Biochemist: The target is thioredoxin domain-containing protein 17 from Danio rerio: MSKYEEVAVHGYEEFCKAVSDRKGKEIFAYFSGDKDEHGKSWCPDCVKAEPVVRAELPHLPEGTVFIYCQVGDRPYWKDSNNDFKKTLKLTGVPTLLRYGTPQKLVEEECFKADLVRMMFTED

The starting antibody Fv, numbered sequentially along each chain, is: VH: QVQLVQSGAEVKKPGASVKVSCKASGYTFTVYAMHWVRQAPGQGLEWMGYIMPILDKTNYHQNFKDRVTMTRDTSISTAYMELSRLRSDDTAVYYCARNRRPTTSDIVLDPWGQGTTVTVSS VL: DIVMSQSPSSLSASVGDRVTITCKSSQSLSNILTLKLPLAWYQQKPGKSPKLLIYWASKLQSGVPDRFSGSGSGTDFTLTISSLQPEDFATYYCQQTFPPPTFGQGTKLEIK

Predicted complex (target, then binder):
Amino acid sequence: MSKYEEVAVHGYEEFCKAVSDRKGKEIFAYFSGDKDEHGKSWCPDCVKAEPVVRAELPHLPEGTVFIYCQVGDRPYWKDSNNDFKKTLKLTGVPTLLRYGTPQKLVEEECFKADLVRMMFTED
Amino acid sequence: QVQLVQSGAEVKKPGASVKVSCKASGYTFTVYAMHWVRQAPGQGLEWMGYIMPILDKTNYHQNFKDRVTMTRDTSISTAYMELSRLRSDDTAVYYCARNRRPTTSDIVLDPWGQGTTVTVSS
Amino acid sequence: DIVMSQSPSSLSASVGDRVTITCKSSQSLSNILTLKLPLAWYQQKPGKSPKLLIYWASKLQSGVPDRFSGSGSGTDFTLTISSLQPEDFATYYCQQTFPPPTFGQGTKLEIK
């Protein structure tokens, strides 16, 4: 049995809908540059971080939602006015965010299994 | 119990350097950022910067960037703050403080060390 | 840097009083998608290190008495002590929690 629900979304609008459909749930969101036809993100740090983050998902509390969000292509992400930067104040990819809080791990922080695992622990 | 124990008081002359230690216990030292905050006599709190021990990654406030070095020794769970080219207005109590959560995007400090008084006088 | 301004700078009160301390930020700390605002409150007694009371503007730290509460949004935040106790006479600091974090100048709460 899955301990958590995983949802994959593309872009800001799908992300917002996934969040709104899960009001009242604990949500962790992972933001990554879009994958190409071979499943490889344009973001080298995202390629490195994803297996680390995925290995720690079993540590999520029971009933948690994990949203995997592809943010868009590289030109979209580099636009300082993109919806993720304006609204969620994201500064880089990859980002692992405890949604609804200012708590996040950014870029190389997502490479450290111990940080990711401890991010999933309750207060 | 989580505890931060700092090195003892220091008296220094202008132009010297001081290195304050902060020994951590009761938690996984590597995953929580360690911050340094100072307080001049009768004044408020001034954030100096942090180190993330697991990454050996530092972030210094612009006012201290040229003079501060933060390091750690993970084998003894100890963080260090060194301030160089000391001036009389560096006289303060220097605190280490742990980030409550394993993140640096939400800087909430708990617990704090007991503080280290550094006096800079000619 | 985001500037944090507290008022009053000092305050005299009696045991049992309800006290309110305010903190204003130079720019909004609100995010329309979250209620967990990047604002913390600390208590500091003379000769002691600060102690965390409240984080996320309103969340009480473990072990802190429930007579302490926090509220606010945007640029305006308050710390309230519902019934002042003798051990509550101290200096109180607000802090916005985005890097670089910044503290208010403090509010000294004294015995009347």
């Amino acid at each position: 049995m899955s301990k958590y629900e995983e949802v994959a979304v593309h872009g800001y609008e799908e992300f917002c809908k996934a969040v709104s459909d899960r009001k009242g749930k604990e949500i962790f969101a992972y933001f990554s540059g879009d994958k190409d036809e071979h499943g490889k993100s344009w973001c080298p740090d995202c390629v490195k971080a994803e297996p680390v983050v995925r290995a720690e998902l079993p540590h999520l509390p029971e009933g948690t939602v994990f949203i995997y969000c592809q943010v868009g292509d590289r030109p979209y992400w580099k636009d300082s006015n993109n919806d993720f930067k304006k609204t969620l104040k994201l500064t880089g990819v990859p980002t692992l965010l405890r949604y609804g809080t200012p708590q996040k791990l950014v870029e190389e922080e997502c490479f450290k299994a111990d940080l990711v695992r401890m991010m999933f622990t309750e207060d | 119990q989580v505890q931060l124990v700092q090195s003892g008081a220091e008296v220094k002359k202008p132009g010297a350097s001081v290195k304050v230690s902060c020994k951590a216990s009761g938690y996984t030292f590597t995953v929580y950022a360690m911050h340094w905050v100072r307080q001049a006599p009768g004044q408020g709190l001034e954030w100096m910067g942090y180190i993330m021990p697991i990454l050996d990654k530092t972030n210094y406030h612009q006012n201290f960037k040229d003079r501060v070095t933060m390091t750690r020794d993970t084998s003894i769970s100890t963080a260090y703050m060194e301030l160089s080219r000391l001036r009389s207005d560096d006289t303060a109590v220097y605190y280490c403080a742990r980030n409550r959560r394993p993140t640096t995007s939400d800087i909430v400090l708990d617990p704090w060390g007991q503080g280290t008084t550094v006096t800079v006088s000619s | 840097d985001i500037v944090m301004s507290q008022s009053p700078s000092s305050l005299s009160a009696s045991v049992g009083d309800r006290v309110t301390i305010t903190c204003k930020s130079s720019q909004s700390l609100s995010n329309i998608l979250t209620l967990k605002l990047p604002l913390a409150w600390y208590q500091q007694k003379p000769g002691k290190s600060p102690k965390l009371l409240i984080y996320w503007a309103s969340k009480l730290q473990s072990g802190v008495p429930d007579r302490f509460s926090g509220s606010g949004s945007g640029t305006d935040f308050t710390l309230t002590i519902s019934s002042l106790q003798p051990e509550d006479f101290a200096t109180y600091y607000c802090q916005q929690t985005f890097p670089p974090p910044t503290f208010g100048q403090g509010t000294k709460l004294e015995i009347k």

Structural biologist: All structures and changes in binding here are predictions, not measurements.

Biochemist: What does heavy R101G + heavy T103V + light F98D do?

Structural biologist: Predicted binding is reduced, so the start remains the baseline. In CDR-H3, glycine gives up the arginine's salt bridge to target D123 and hydrogen bonds to Q103, M119 and T121. Valine trades a hydrogen bond to the target K104 backbone for contact with L105 and M119. Light 98 loses only a faint contact. No mutation can be blamed alone.

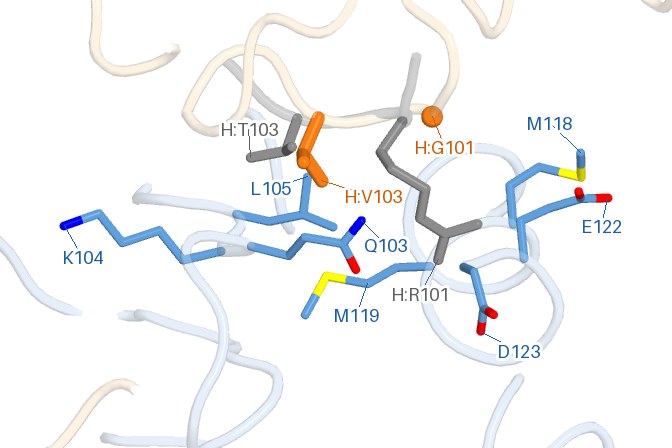
Heavy R101G + heavy T103V near target Q103, K104 and D123, with old side chains gray, new ones orange and target residues blue. In every panel, a dashed line is a polar contact in that particular model; the discussion ignores those that don't recur across predictions.

Biochemist: And heavy T103V + light K36Q?

Structural biologist: That is expected to reduce affinity slightly. Valine, lacking threonine's hydroxyl, again loses the bond to target K104. In CDR-L1, the glutamine stays against target T101 and forms a backbone hydrogen bond with G100.

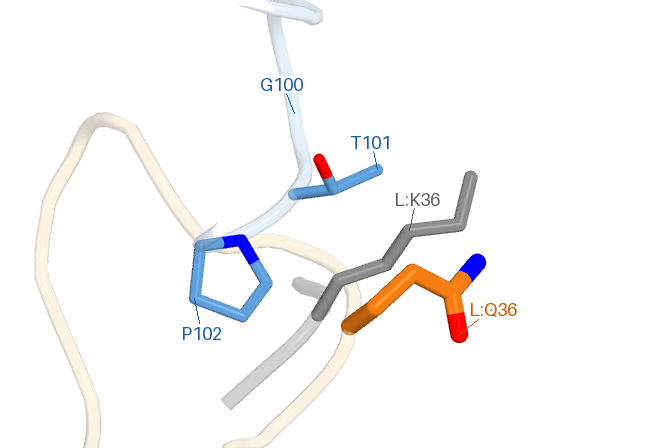
Light K36Q beside target G100, T101 and P102.

Biochemist: What about heavy P102A + light K36Q?

Structural biologist: Predicted binding is improved, and this becomes the baseline. Alanine keeps proline's contact with target M118 and adds a backbone hydrogen bond to E122, plausibly because it has the amide hydrogen that proline lacks. Neighbouring heavy R101 also engages target E122, and light Q36 again bonds to target G100. Either mutation could contribute.

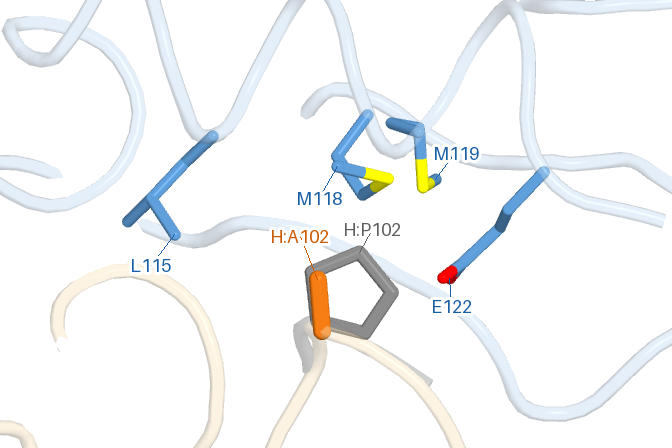
Heavy P102A with target L115, M118 and E122.

Biochemist: How does heavy S105D + light I32A + light L35H fare?

Structural biologist: Predicted binding is essentially unchanged, so the baseline stays. Aspartate keeps serine's hydrogen bond to the target K104 backbone but not the one to P102. Alanine loses isoleucine's contact with target T87 and L88, and histidine loses leucine's backbone bond to G100. New contacts from neighbouring CDR-L1 residues may compensate.

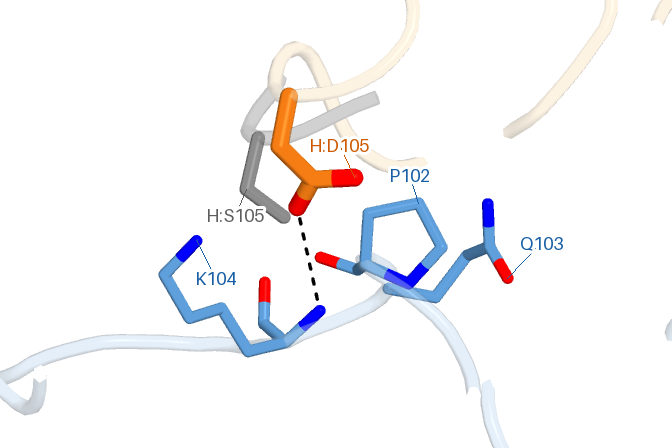
Heavy S105D alongside target P102, Q103 and K104.

Biochemist: And heavy R101G + heavy T103V + light L35Q?

Structural biologist: Expected affinity is about the same. Glycine sheds the arginine's bonds to the backbone of target E122 and D123, valine adds contact with target M119, and light 35 keeps its backbone bond to target G100. So the arginine appears dispensable in this combination, despite its extensive contacts.

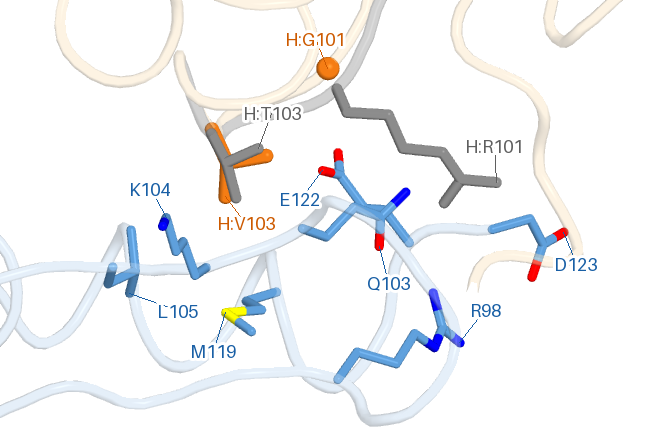
Heavy R101G + heavy T103V among target Q103, M119, E122 and D123.

Biochemist: What happens with heavy R101T + heavy S105E?

Structural biologist: This variant is expected to reduce affinity. Threonine still touches target E122 but no longer reaches Q103 or D123. Glutamate lies against target K104 without serine's hydrogen bonds to the target backbone. Losing polar contacts at both positions may be the cost, since each tolerates replacement in other combinations.

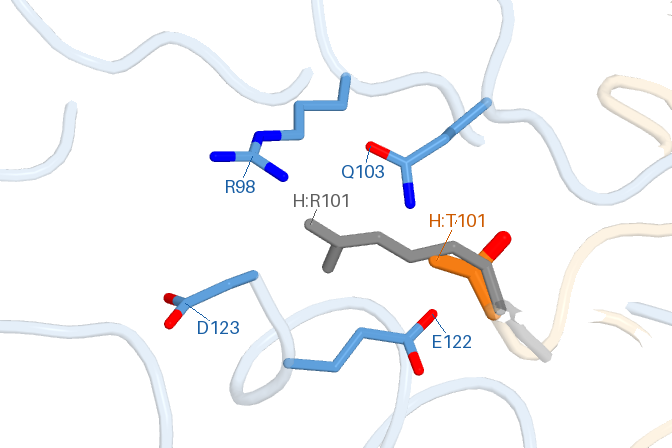
Heavy R101T with target R98, Q103, E122 and D123.

Biochemist: And heavy A102P + light I32G?

Structural biologist: Predicted binding is reduced. Proline removes the backbone bond to target E122, and glycine loses contact with target T87 and L88. Because the light I32A variant loses those helix contacts without a net penalty, I suspect the proline, although glycine could also loosen CDR-L1.

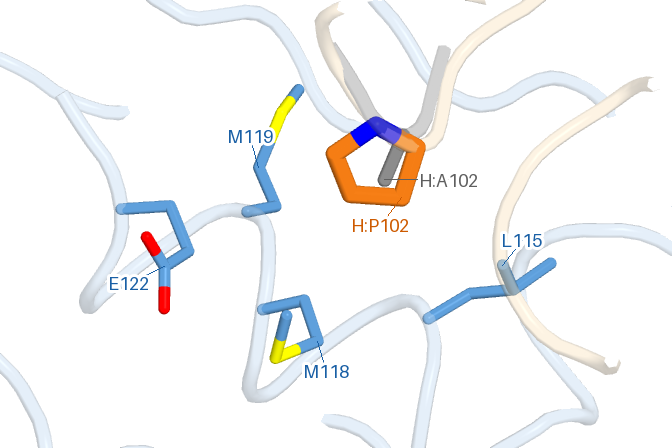
Heavy A102P near target M118, M119 and E122.

Biochemist: What about heavy K57Y + light I32Y?

Structural biologist: The pair is expected to reduce affinity greatly. In the baseline, the CDR-H2 lysine forms salt bridges with target E108 and E109, and the isoleucine rests on target T87 and L88. Tyrosine cannot supply that positive charge, which may matter, but the variant's placement on the target is too uncertain to describe new contacts.

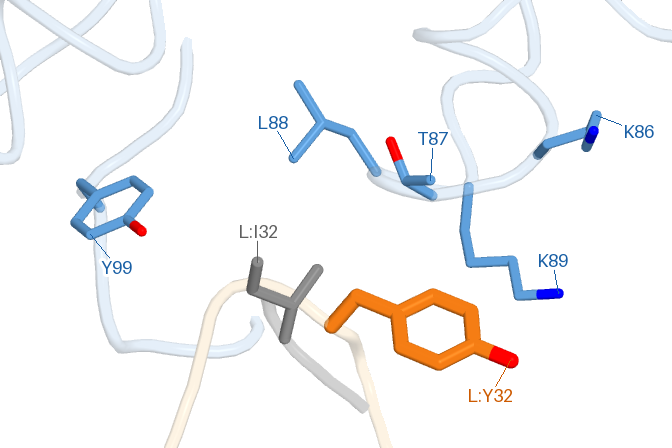
Light I32Y with target T87, L88 and Y99.

Biochemist: How about light Q36M + light L37N?

Structural biologist: There is little change in predicted binding. Methionine loses the backbone bond to target G100 and only grazes that loop, while light 37 makes no lasting contact as either residue. That particular bond therefore seems optional.

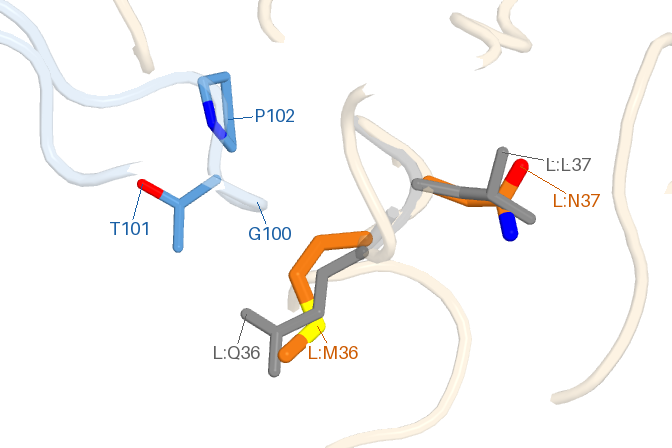
Light Q36M + light L37N near target G100, T101 and P102.

Biochemist: And heavy R101K + light I32P?

Structural biologist: Predicted binding stays about level. Lysine keeps contact with target Q103 and E122 and replaces arginine's bonds to the backbone with a salt bridge to D123, so either cation seems to suit this acidic tail. Proline gives up the contacts with target T87 and L88.

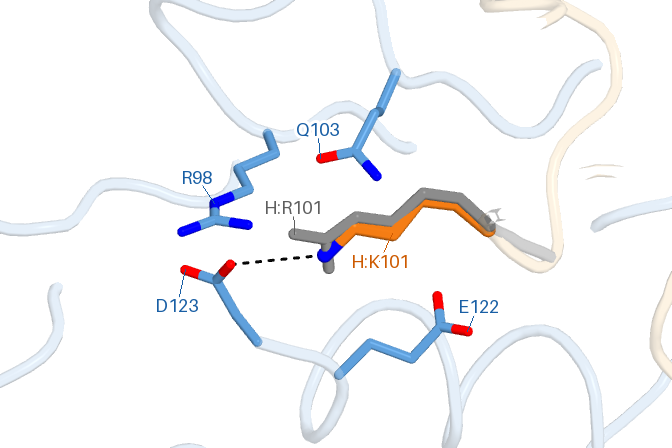
Heavy R101K among target R98, Q103, E122 and D123.

Biochemist: What does light I32F + light F98L do?

Structural biologist: It is expected to enhance affinity slightly, and both mutations enter the baseline. Light 32 leaves target T87 and L88 and just brushes T101, while the CDR-L3 leucine gains a faint contact with target P102. Light Q36 switches its hydrogen bond from target G100 to Q103. These contacts don't clearly explain the gain.

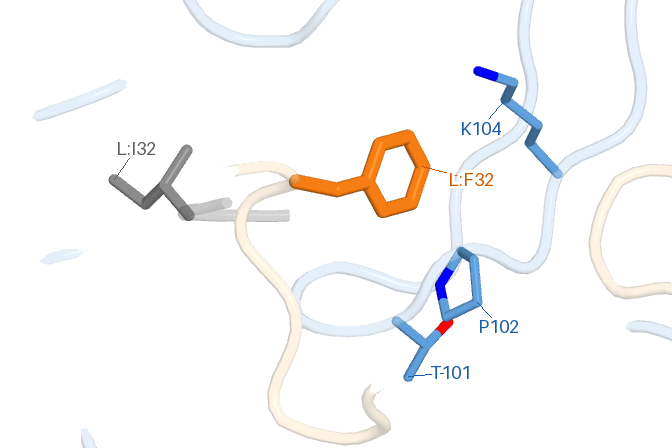
Light I32F near target T101, P102 and K104, with the old binder overlaid on the new pose.

Biochemist: And light F32I + light T34M?

Structural biologist: Predicted binding is much the same, so neither is kept. Methionine lies along target G100, T101 and P102, a loop that threonine only skims, while isoleucine finds no steady partner. The added contact brings no evident net benefit.

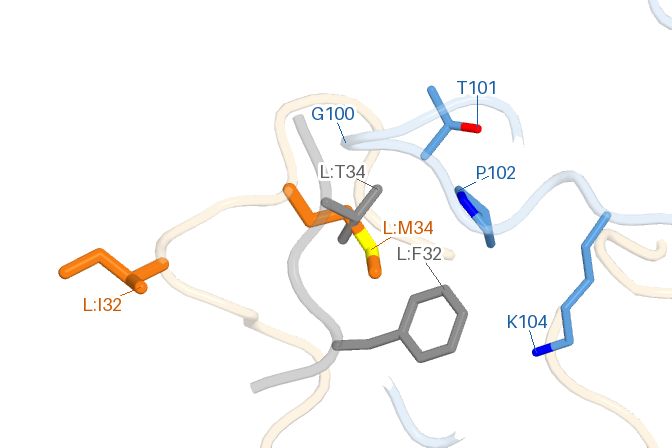
Light F32I + light T34M beside target G100, T101 and P102.

Biochemist: What about heavy I54Q + heavy S105Y?

Structural biologist: Expected affinity hardly moves. Glutamine keeps contact with target K112 but loses the hydrophobic L115. Tyrosine gives up serine's hydrogen bonds and spreads over target K104 and V106, so added surface contact may offset the losses.

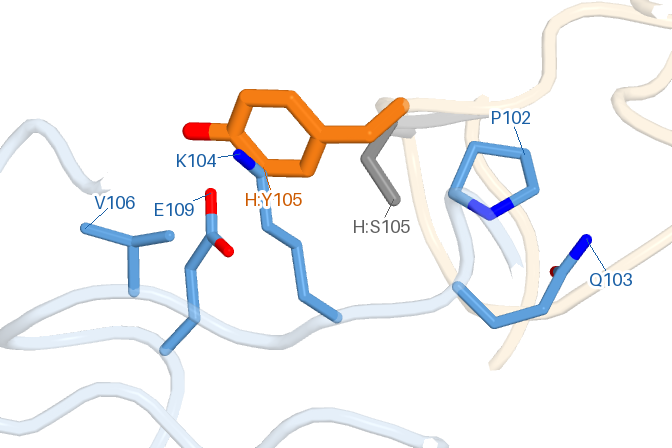
Heavy S105Y with target P102, K104 and V106.

Biochemist: And light T34M + light Q36M + light P101S?

Structural biologist: Predicted binding is effectively unchanged. Light M34 makes no stable contact here, nor does light 101 before or after. Light M36 exchanges glutamine's hydrogen bond to target Q103 for a backbone bond to G100, an interaction that needs no polar side chain.

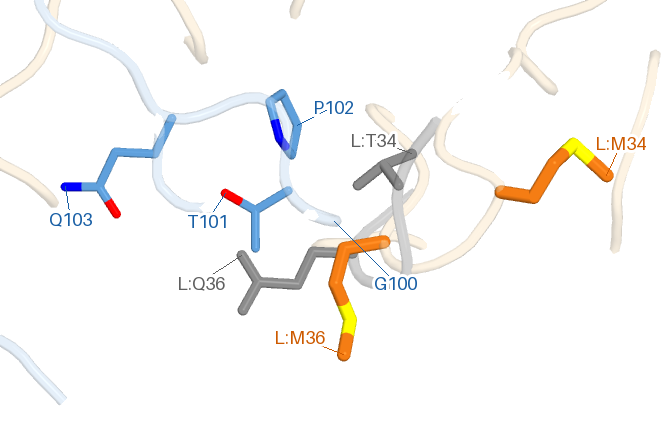
Light T34M + light Q36M along target G100 to Q103.

Biochemist: How does heavy L55Q + heavy D106Y fare?

Structural biologist: Predicted binding is sharply reduced. Leucine sits against target E108, E109 and K112, whereas glutamine retains only K112. A nonpolar side chain may better suit the aliphatic stems of those charged residues. Tyrosine keeps target P102 and adds Q103, but it also adds bulk and removes a charge, so either mutation could be responsible.

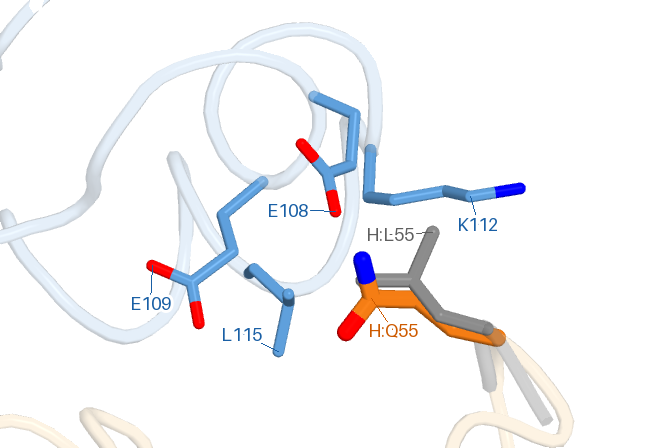
Heavy L55Q near target E108, E109 and K112.

Biochemist: What about heavy M52L + light T34M + light L98F?

Structural biologist: This variant is expected to enhance affinity and becomes the baseline. Heavy 52 goes from resting on target E109 to lightly touching E109 and L115. Light M34 settles against target T101 and P102, while light 98 remains marginal. Nearby, heavy V31 gains contact with target L115 and M118, and heavy T104 bonds to target E109, though heavy S105 loses its hydrogen bonds. The other light T34M variants show no gain, which hints at a role for heavy M52L without isolating it.

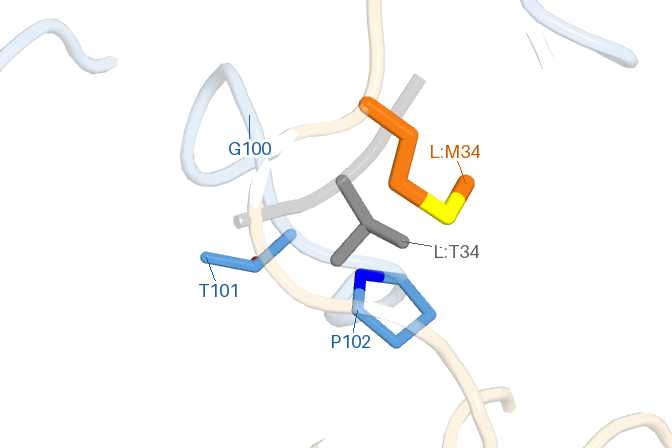
Light T34M with target G100, T101 and P102.

Biochemist: And heavy T104Y + light W56F?

Structural biologist: Predicted binding is reduced. Tyrosine abandons threonine's hydrogen bond to target E109 and instead meets P102, Q103 and D123, with neighbouring CDR-H3 contacts shifting too. In CDR-L2, the smaller ring keeps target P102 but loses T101. The new contacts apparently don't make up for those lost.

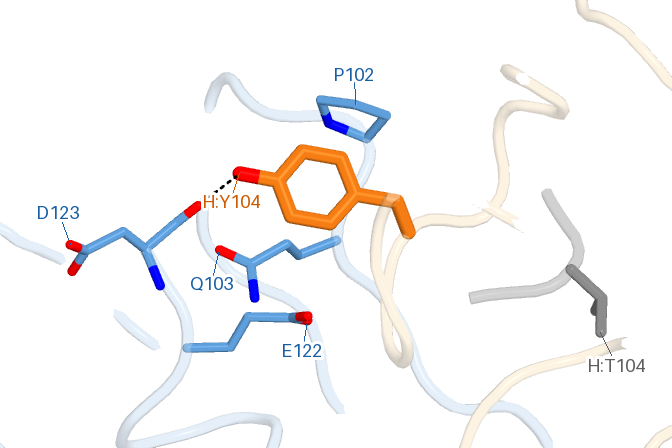
Heavy T104Y near target P102, Q103 and D123, with the old binder overlaid on the new pose.

Biochemist: Which design comes out best overall?

Structural biologist: The one carrying heavy M52L + heavy P102A + light I32F + light T34M + light K36Q, with light 98 back to phenylalanine. Its predicted binding is greatly improved over the start, and its interface is confidently modelled. Its sequence is: VH: QVQLVQSGAEVKKPGASVKVSCKASGYTFTVYAMHWVRQAPGQGLEWMGYILPILDKTNYHQNFKDRVTMTRDTSISTAYMELSRLRSDDTAVYYCARNRRATTSDIVLDPWGQGTTVTVSS VL: DIVMSQSPSSLSASVGDRVTITCKSSQSLSNFLMLQLPLAWYQQKPGKSPKLLIYWASKLQSGVPDRFSGSGSGTDFTLTISSLQPEDFATYYCQQTFPPPTFGQGTKLEIK

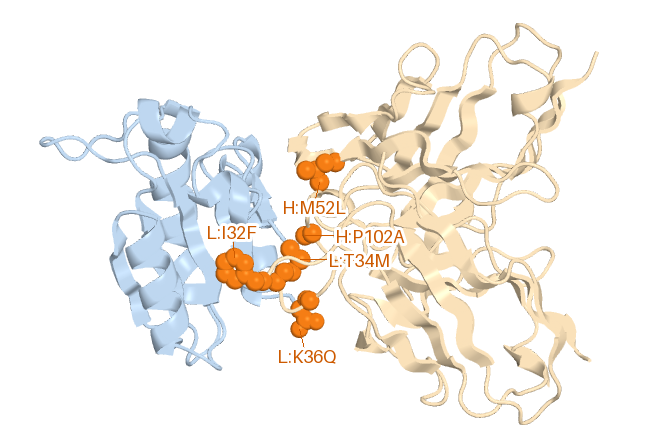
The whole final complex, with the target pale blue, the binder pale orange and side chains that differ from the start as orange spheres.

Biochemist: So what does this target want from a binder?

Structural biologist: Along the target's E108 to M118 stretch, the predictions favor a positive charge at heavy 57, paired with target E108 and E109, beside nonpolar side chains at heavy 31, 52 and 55. In CDR-H3, they favor alanine at heavy 102, its backbone free to bond with target E122, and small hydroxyl-bearing residues at heavy 103 and 104 for target K104 and E109. A cation at heavy 101 suits the acidic tail but isn't always needed.

The target's G100 to P102 loop is met by the backbone of light 35 and 36 and by large nonpolar side chains, light M34 and W56, although CDR-L1 accepts considerable variety.

The predictions argue against proline at heavy 102, bulk at heavy 104 together with a smaller ring at light 56, and stripping polar contacts from heavy 101 and 105 at once. They disfavor most the variants that replace heavy K57 or L55, though each also puts a tyrosine at another position, light 32 or heavy 106, which may share the blame.